Student: Which residue stands out at this site?

Tutor: The serine of an Asp-Ser-Leu motif, where carrier domains typically bear their phosphopantetheine arm. Our target is a carrier domain-containing protein from Pseudonocardiaceae, possibly just one domain of it. All structures and outcomes here are computed, not measured, with binding changes reflecting how a structure predictor rates each variant's interface.

Student: The target sequence is: MAAPTRDEVFAVLKEQVLAVAPDLDPVAVVPGASMAELGVDSLDRVDVVVAAVEALGVDAPLHGLGRAANLGELTELLRAGVAP

The starting antibody Fv, numbered sequentially along each chain, is: VH: DVQLQESGPSLVKPSQTLSLTCSVTGDTRRIFLWSWIRKFPGNRLEYMGYVNYDDETKYNPSLKSRISITRDTSKNQYYLDLNSVTTEDTATYYCANGTMEYWGQGTLVTVSA VL: DIVLTQSPATLSVTPGNSVSLSCRASQSVGTKLHWYQQKSHESPRLLIKAASTLQSGIPSRFSGSGSGTDFTLSINSVETEDFGMYFCQQRGGFPLTFGGGTKLEIK

The two are predicted to dock like this:
Amino acid sequence: MAAPTRDEVFAVLKEQVLAVAPDLDPVAVVPGASMAELGVDSLDRVDVVVAAVEALGVDAPLHGLGRAANLGELTELLRAGVAP
Amino acid sequence: DVQLQESGPSLVKPSQTLSLTCSVTGDTRRIFLWSWIRKFPGNRLEYMGYVNYDDETKYNPSLKSRISITRDTSKNQYYLDLNSVTTEDTATYYCANGTMEYWGQGTLVTVSA
Amino acid sequence: DIVLTQSPATLSVTPGNSVSLSCRASQSVGTKLHWYQQKSHESPRLLIKAASTLQSGIPSRFSGSGSGTDFTLSINSVETEDFGMYFCQQRGGFPLTFGGGTKLEIK
């Protein structure tokens, strides 16, 4: 059973960001960007996180998700929560 | 599972402040934003606003001068204050999580002289 | 505010028949539209999120479709437990708004 790579998890997260904000330039959605800087409001940010958790099969508590400074940190938090 | 429960007065006089509490129990680890919604007589639903985990708030413009949503993280409690109420604020009030998958049972508040 | 217009206001149906409920938005919301069921004296129950995603625990006779401004909730072979109010809710713009509801009742 292979755990997803960082790039695979980020790709899922990016897909969810673009789903809530389809007018965003995909080039701007990079690990160093935050959803707030991209103009994604708090309700959409919640929807992105929940959709990513569902898509990746995260089954552990994701403490600190609100403290992620950017999408790269959020990717690592999601990746750490994926069951082997 | 997550459970939300509204509490507060069922009767408020015009011009007073309506104050409600949402108490959250169960697995709260995926709740990062707390919303208040109300349902008027006649089944019209109105989204009132939210507070998030960073204490950012956003309010329906129809209410912005009268509404305040706050929280106490040590108690897992979330509060609605609605100032200067009139009989038109009579409604069933709900709290819900950010995705609005989990809702409280609702509490009817009547505004009457 | 984005206005959601639901039609019909009331829909009478014999159990076993199929129905479709309409929700039309005053401007595009993409796929950011949810469907809720609310029975008497209960809290709203999320049925469909993001126009077409059936929620866990919701019977497969429910389905959603549409994007942009025109959305449909379909119920195949209505059961007696399905009677009640149905609301659409958009998350495409703030404030979030709800439709006026469709009452599904026994014929």

Round 1 makes VH R29T, D54E and G98D. What happens?

Tutor: R29 rests against target P61, D54 has no lasting contact, and G98 grazes target L43 and V46. The predicted effect is neutral, so the starting design remains the current lead. T29 still meets P61, E54 forms a salt bridge with target R45, and D98 reaches target V46 and V50. Lost contacts from VH T99 and VL F94 may offset the gains.

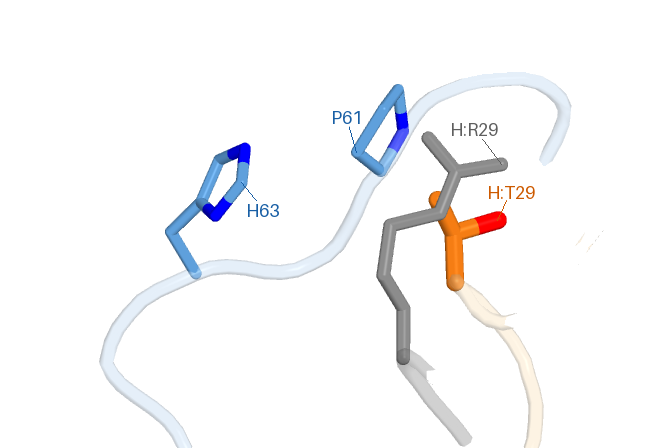
VH R29T beside target P61 and H63, with the old side chain gray, the new one orange and target residues blue. Throughout, dashed lines are the polar contacts of just the one model drawn; the text counts only contacts that most of the models share.

Student: Round 2 tries VH F32W and Y53N with VL R91Y.

Tutor: F32 lies against target V49 and L65, Y53 meets target G66, and R91 pairs with target D47. This variant ranks far lower. Its placement is too uncertain to read contacts from. Changing two aromatics and removing a charge partner could each hurt.

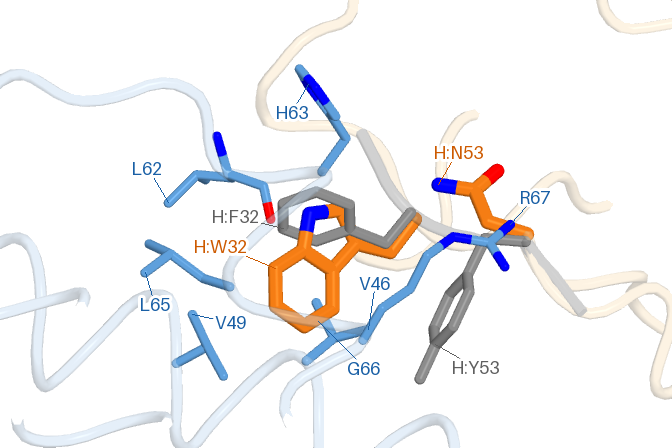
VH F32W and Y53N near target V49, L65 and G66.

Student: What about round 3, with VH R29T and D54E plus VL Q55E and L96I?

Tutor: R29 touches target P61 and L96 target L43, while D54 and Q55 hold nothing. The predicted effect is positive, and this becomes the current lead. T29 moves to target A60, I96 only brushes L43, and E55 stays unengaged. The longer E54 reaches target R45, and VH Y50 gains hydrogen bonds to target S42, the motif serine, and the L43 backbone. These bonds also appear in round 1, so they cannot fully explain the improvement.

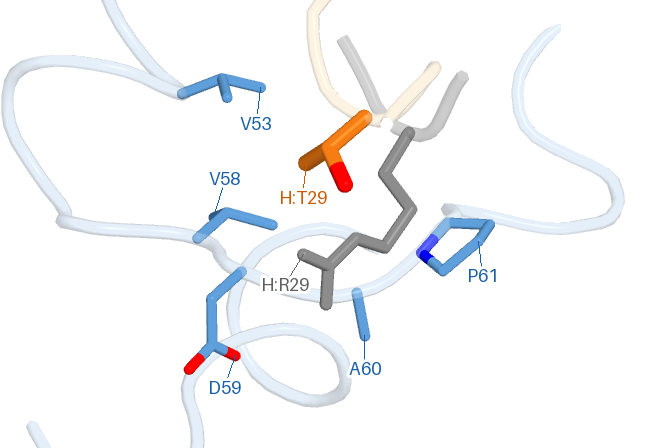
VH R29T near target A60 and P61, with the old binder laid onto the new pose.

Student: Round 4 is VH T28V alone.

Tutor: T28 has no persistent contact with the target. The edit is predicted to strengthen binding and joins the current lead. V28 makes no contact either, so the interface offers no explanation, though an effect on the shape of CDR-H1 is possible.

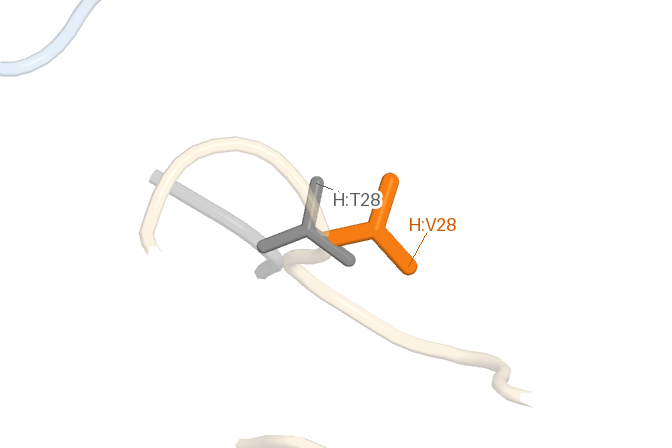
VH T28V, with no target residue close enough to draw.

Student: Round 5 combines VH R30K, Y53R and K58L with VL I96L.

Tutor: In the current lead, R30 skims target V58 and D59, K58 skims target D41 and S42, and I96 touches target L43. Y53 covers target V46, V49, L65 and G66. The predicted effect is strongly negative, and no reliable pose emerges. Placing a charge on that largely nonpolar patch is a plausible cause, but it isn't isolated.

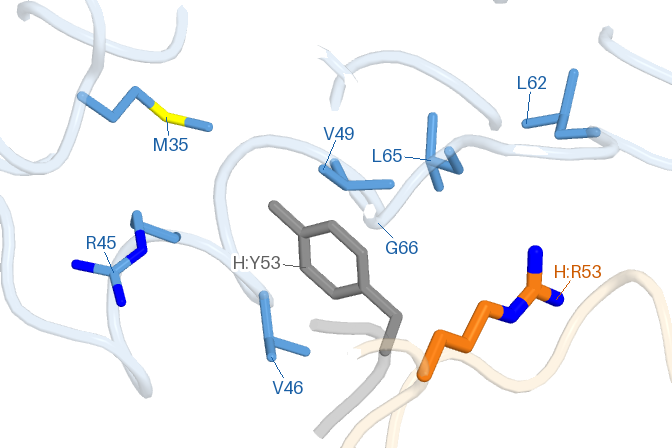
VH Y53R near target V46, V49, L65 and G66, with the variant laid onto the earlier design's pose.

Student: And round 6, VH K58R, G98D and T99P?

Tutor: K58 sits at the fringe of target D41 and S42, G98 has no regular partner, and T99 grazes target D47 and V50. The variant ranks higher, so all three edits enter the current lead. R58 bridges to D41, and VL R91 regains its bridge to D47. P99 has no lasting contact, and D98 sits near the like-charged D47. The bridges may outweigh that repulsion, but no single edit can take the credit.

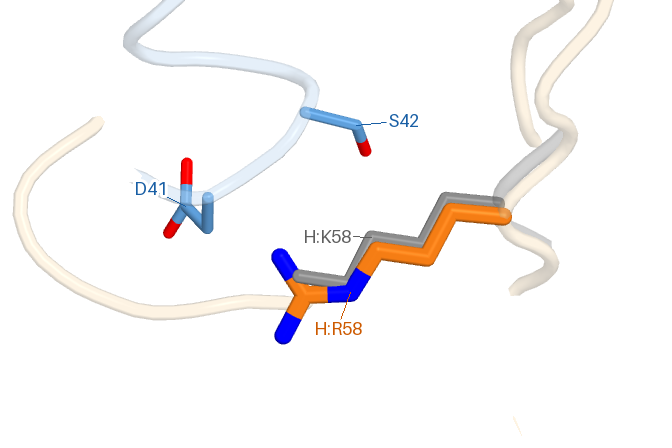
VH K58R beside target D41 and S42.

Student: Round 7 brings VH F32G, L33F and R58Y.

Tutor: F32 now nestles among target V49, V50, V53 and L65, L33 touches target L43 and V46, and R58 pairs with target D41. Predicted binding weakens sharply. F33 keeps leucine's partners, but G32 only grazes target V46 and L62, and Y58 loses D41. Giving up both hydrophobic cover and a salt bridge probably accounts for much of the drop.

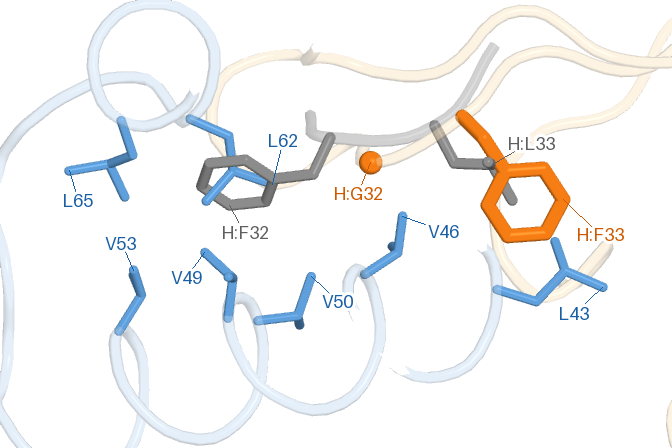
VH F32G and L33F among target L43, V46, V49, V50, V53 and L65.

Student: How does VH T29F fare in round 8?

Tutor: T29 leans on target P61. The ranking is essentially unchanged, and threonine stays. F29 spreads across target D59, A60 and P61, while VH R30 loses its hydrogen bond to the target V58 backbone. Extra surface here seems to buy little.

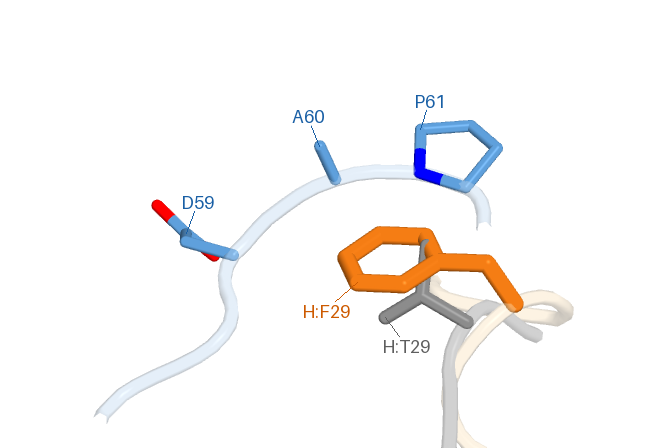
VH T29F alongside target D59, A60 and P61.

Student: Round 9 tests VH I31V, F32W and R58K.

Tutor: I31 has no stable contact, F32 covers the target's valines and L65, and R58 holds target D41. This combination ranks much lower. The pose shifts, with W32 against target R45, V46, V49 and G66, and K58 hardly reaching D41. The V31 backbone bonds to target H63, but VH Y50 loses its bond to target S42. The larger ring may favor a poorer register.

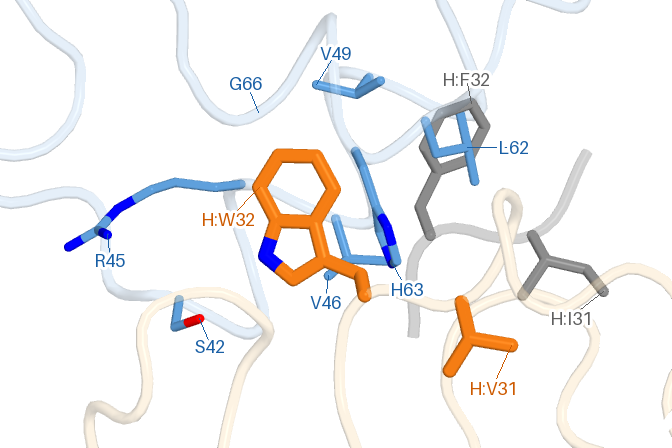
VH F32W and I31V near target R45, V46, V49, H63 and G66.

Student: Round 10 changes only VH E54I.

Tutor: E54 lies against target R45 and G66 and forms a salt bridge with R45. The edit is predicted to weaken binding greatly. I54 keeps only G66, and nearby contacts loosen, including VH N52's bond to the target S42 backbone. Isoleucine cannot pair with arginine, so the acid probably helps hold CDR-H2 in place.

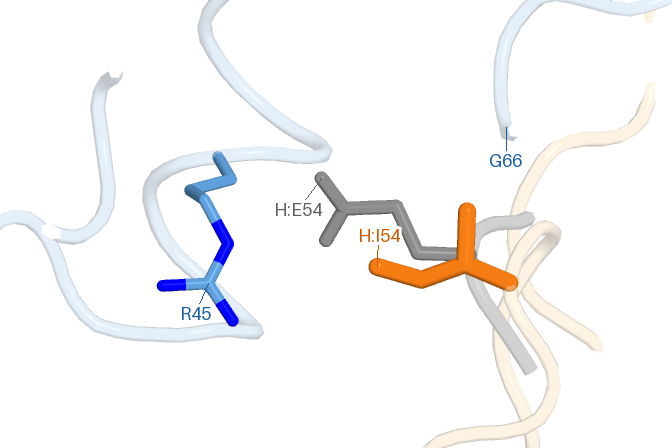
VH E54I next to target R45 and G66.

Student: Round 11 has VH T29S, L33E and E56D.

Tutor: T29 meets target P61, L33 meets target L43 and V46, and E56 meets target S42. The predicted effect is negative. S29 keeps P61 and D56 gains a bridge to target R45, but E33 retains only V46. A carboxylate on this hydrophobic surface may cost more than the bridge returns.

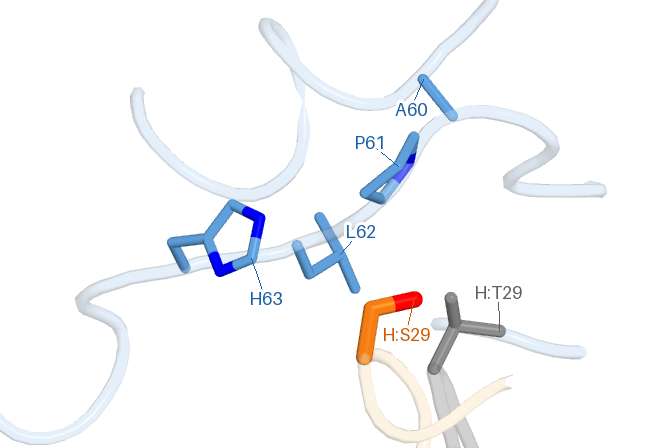
VH T29S near target A60, P61, L62 and H63.

Student: What of round 12, VH L33S, N52R, E54T and E56L?

Tutor: L33 covers target L43 and V46, N52 touches V46 and bonds to the target S42 backbone, E54 pairs with target R45, and E56 rests on S42. The variant ranks far below the current lead, with no trustworthy pose. Losing the acid while adding an arginine near R45 may turn attraction into repulsion, though the other edits could matter too.

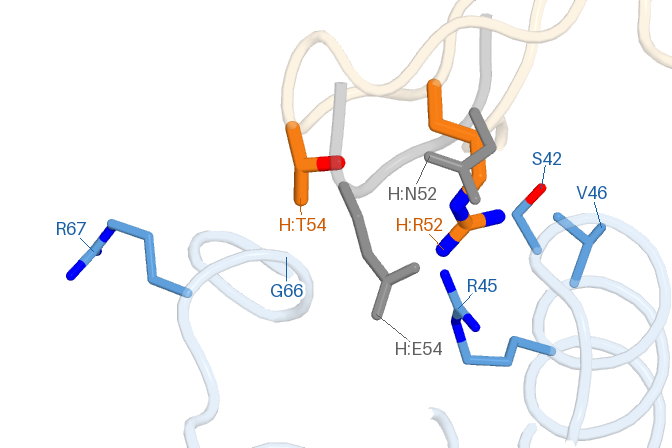
VH N52R and E54T near target S42, R45 and V46, with the variant laid onto the earlier design's pose.

Student: Round 13 makes VH I31V, F32W and M100G with VL I96L.

Tutor: I31 and M100 have no regular target partners. F32 contacts target V49, V50, V53 and L65, and I96 contacts target L43. The predicted effect is heavily negative. W32 and L96 keep those partners, and V31 and G100 gain none, so contacts don't explain it. Every variant with F32W falls far, but that edit never appears alone.

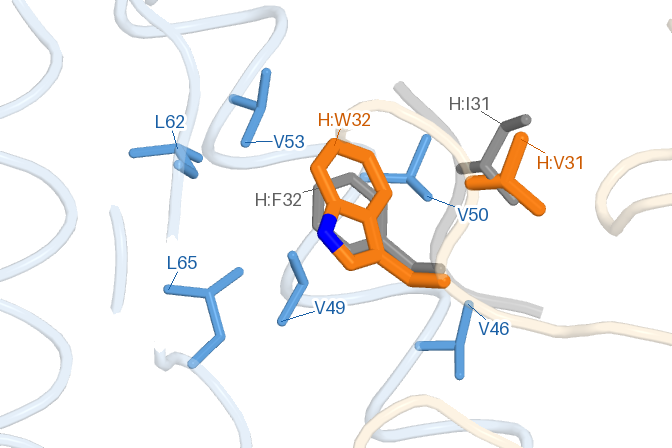
VH F32W and I31V by target V49, V50, V53 and L65.

Student: Round 14 is VH Y50I.

Tutor: Y50 lies against target S42 and L43, hydrogen bonding to the serine and to the leucine's backbone. The edit is predicted to weaken binding substantially. I50 just brushes S42. It has neither the ring's reach nor the hydroxyl, and both likely contribute.

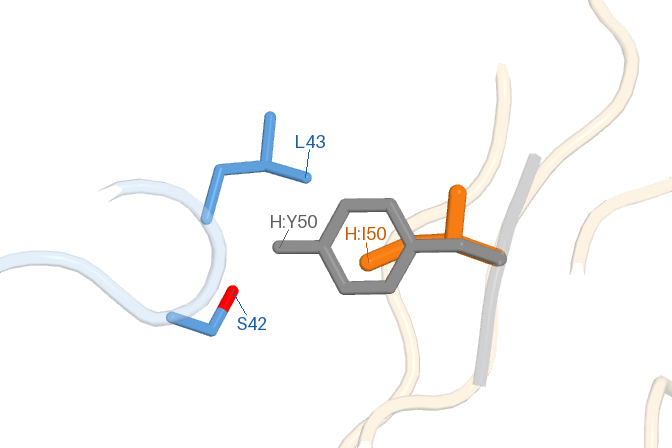
VH Y50I beside target S42 and L43.

Student: Round 15 uses VH F32M and L33P with VL R91K.

Tutor: F32 and L33 cover the target's hydrophobic stretch from L43 to V53, with F32 also reaching L65. R91 touches L43 and bridges to target D47. The design ranks much lower. K91 preserves both interactions, but M32 meets only target L62 and P33 only target V46, which points toward lost CDR-H1 packing.

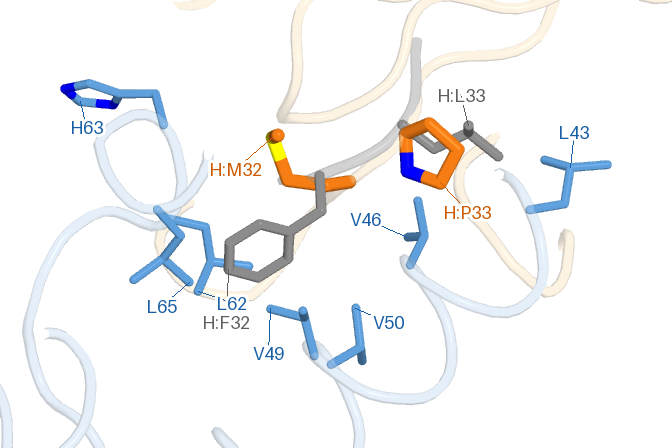
VH F32M and L33P near target L43, V46, V49 and L62.

Student: Round 16 combines VH Y50L and Y53W with VL R91T and I96F.

Tutor: Y50, R91 and I96 all touch target L43, with Y50 also bonding to target S42 and R91 to target D47. Y53 covers target V46, V49, L65 and G66. Predicted binding weakens by a wide margin. L50 and F96 still reach L43, and W53 trades G66 for target R45. Y50's hydrogen bonds vanish and T91 disengages, losses that VL K32's new bridge to D47 apparently cannot repay.

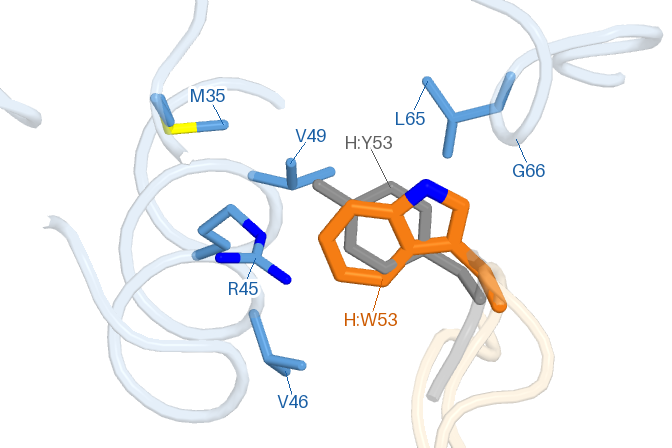
VH Y53W among target R45, V46, V49, L65 and G66.

Student: Which design comes out best overall?

Tutor: The one from round 6, which ranks far higher than the start and has a confidently predicted interface. It carries VH T28V, R29T, D54E, K58R, G98D and T99P, plus VL Q55E and L96I.

Its sequence is: VH: DVQLQESGPSLVKPSQTLSLTCSVTGDVTRIFLWSWIRKFPGNRLEYMGYVNYEDETRYNPSLKSRISITRDTSKNQYYLDLNSVTTEDTATYYCANDPMEYWGQGTLVTVSA VL: DIVLTQSPATLSVTPGNSVSLSCRASQSVGTKLHWYQQKSHESPRLLIKAASTLESGIPSRFSGSGSGTDFTLSINSVETEDFGMYFCQQRGGFPITFGGGTKLEIK

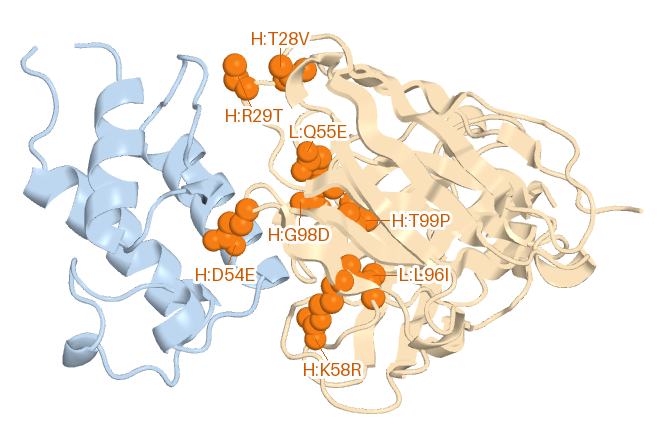
The final complex, with the target pale blue, the binder pale orange and side chains that differ from the start as orange spheres.

Student: So what does this target want from a binder?

Tutor: The predictions favor hydrogen bonds at target S42 and L43, supplied by VH Y50 and N52. They favor nonpolar cover over target L43, V46, V49, V50, V53 and L65, from VH F32, L33 and Y53 and VL I96. Around that patch they favor complementary charges: VH E54 for target R45, VH R58 for target D41, VL K32 for target D44 and VL R91 for target D47.

Single edits give the clearest evidence, supporting tyrosine at VH 50, glutamate at VH 54 and valine at VH 28, while VH 29 appears tolerant. Avoid trading Y50 or E54 for an aliphatic residue. Less certainly, since those edits come in groups, avoid resizing VH F32 or putting charges on the hydrophobic patch.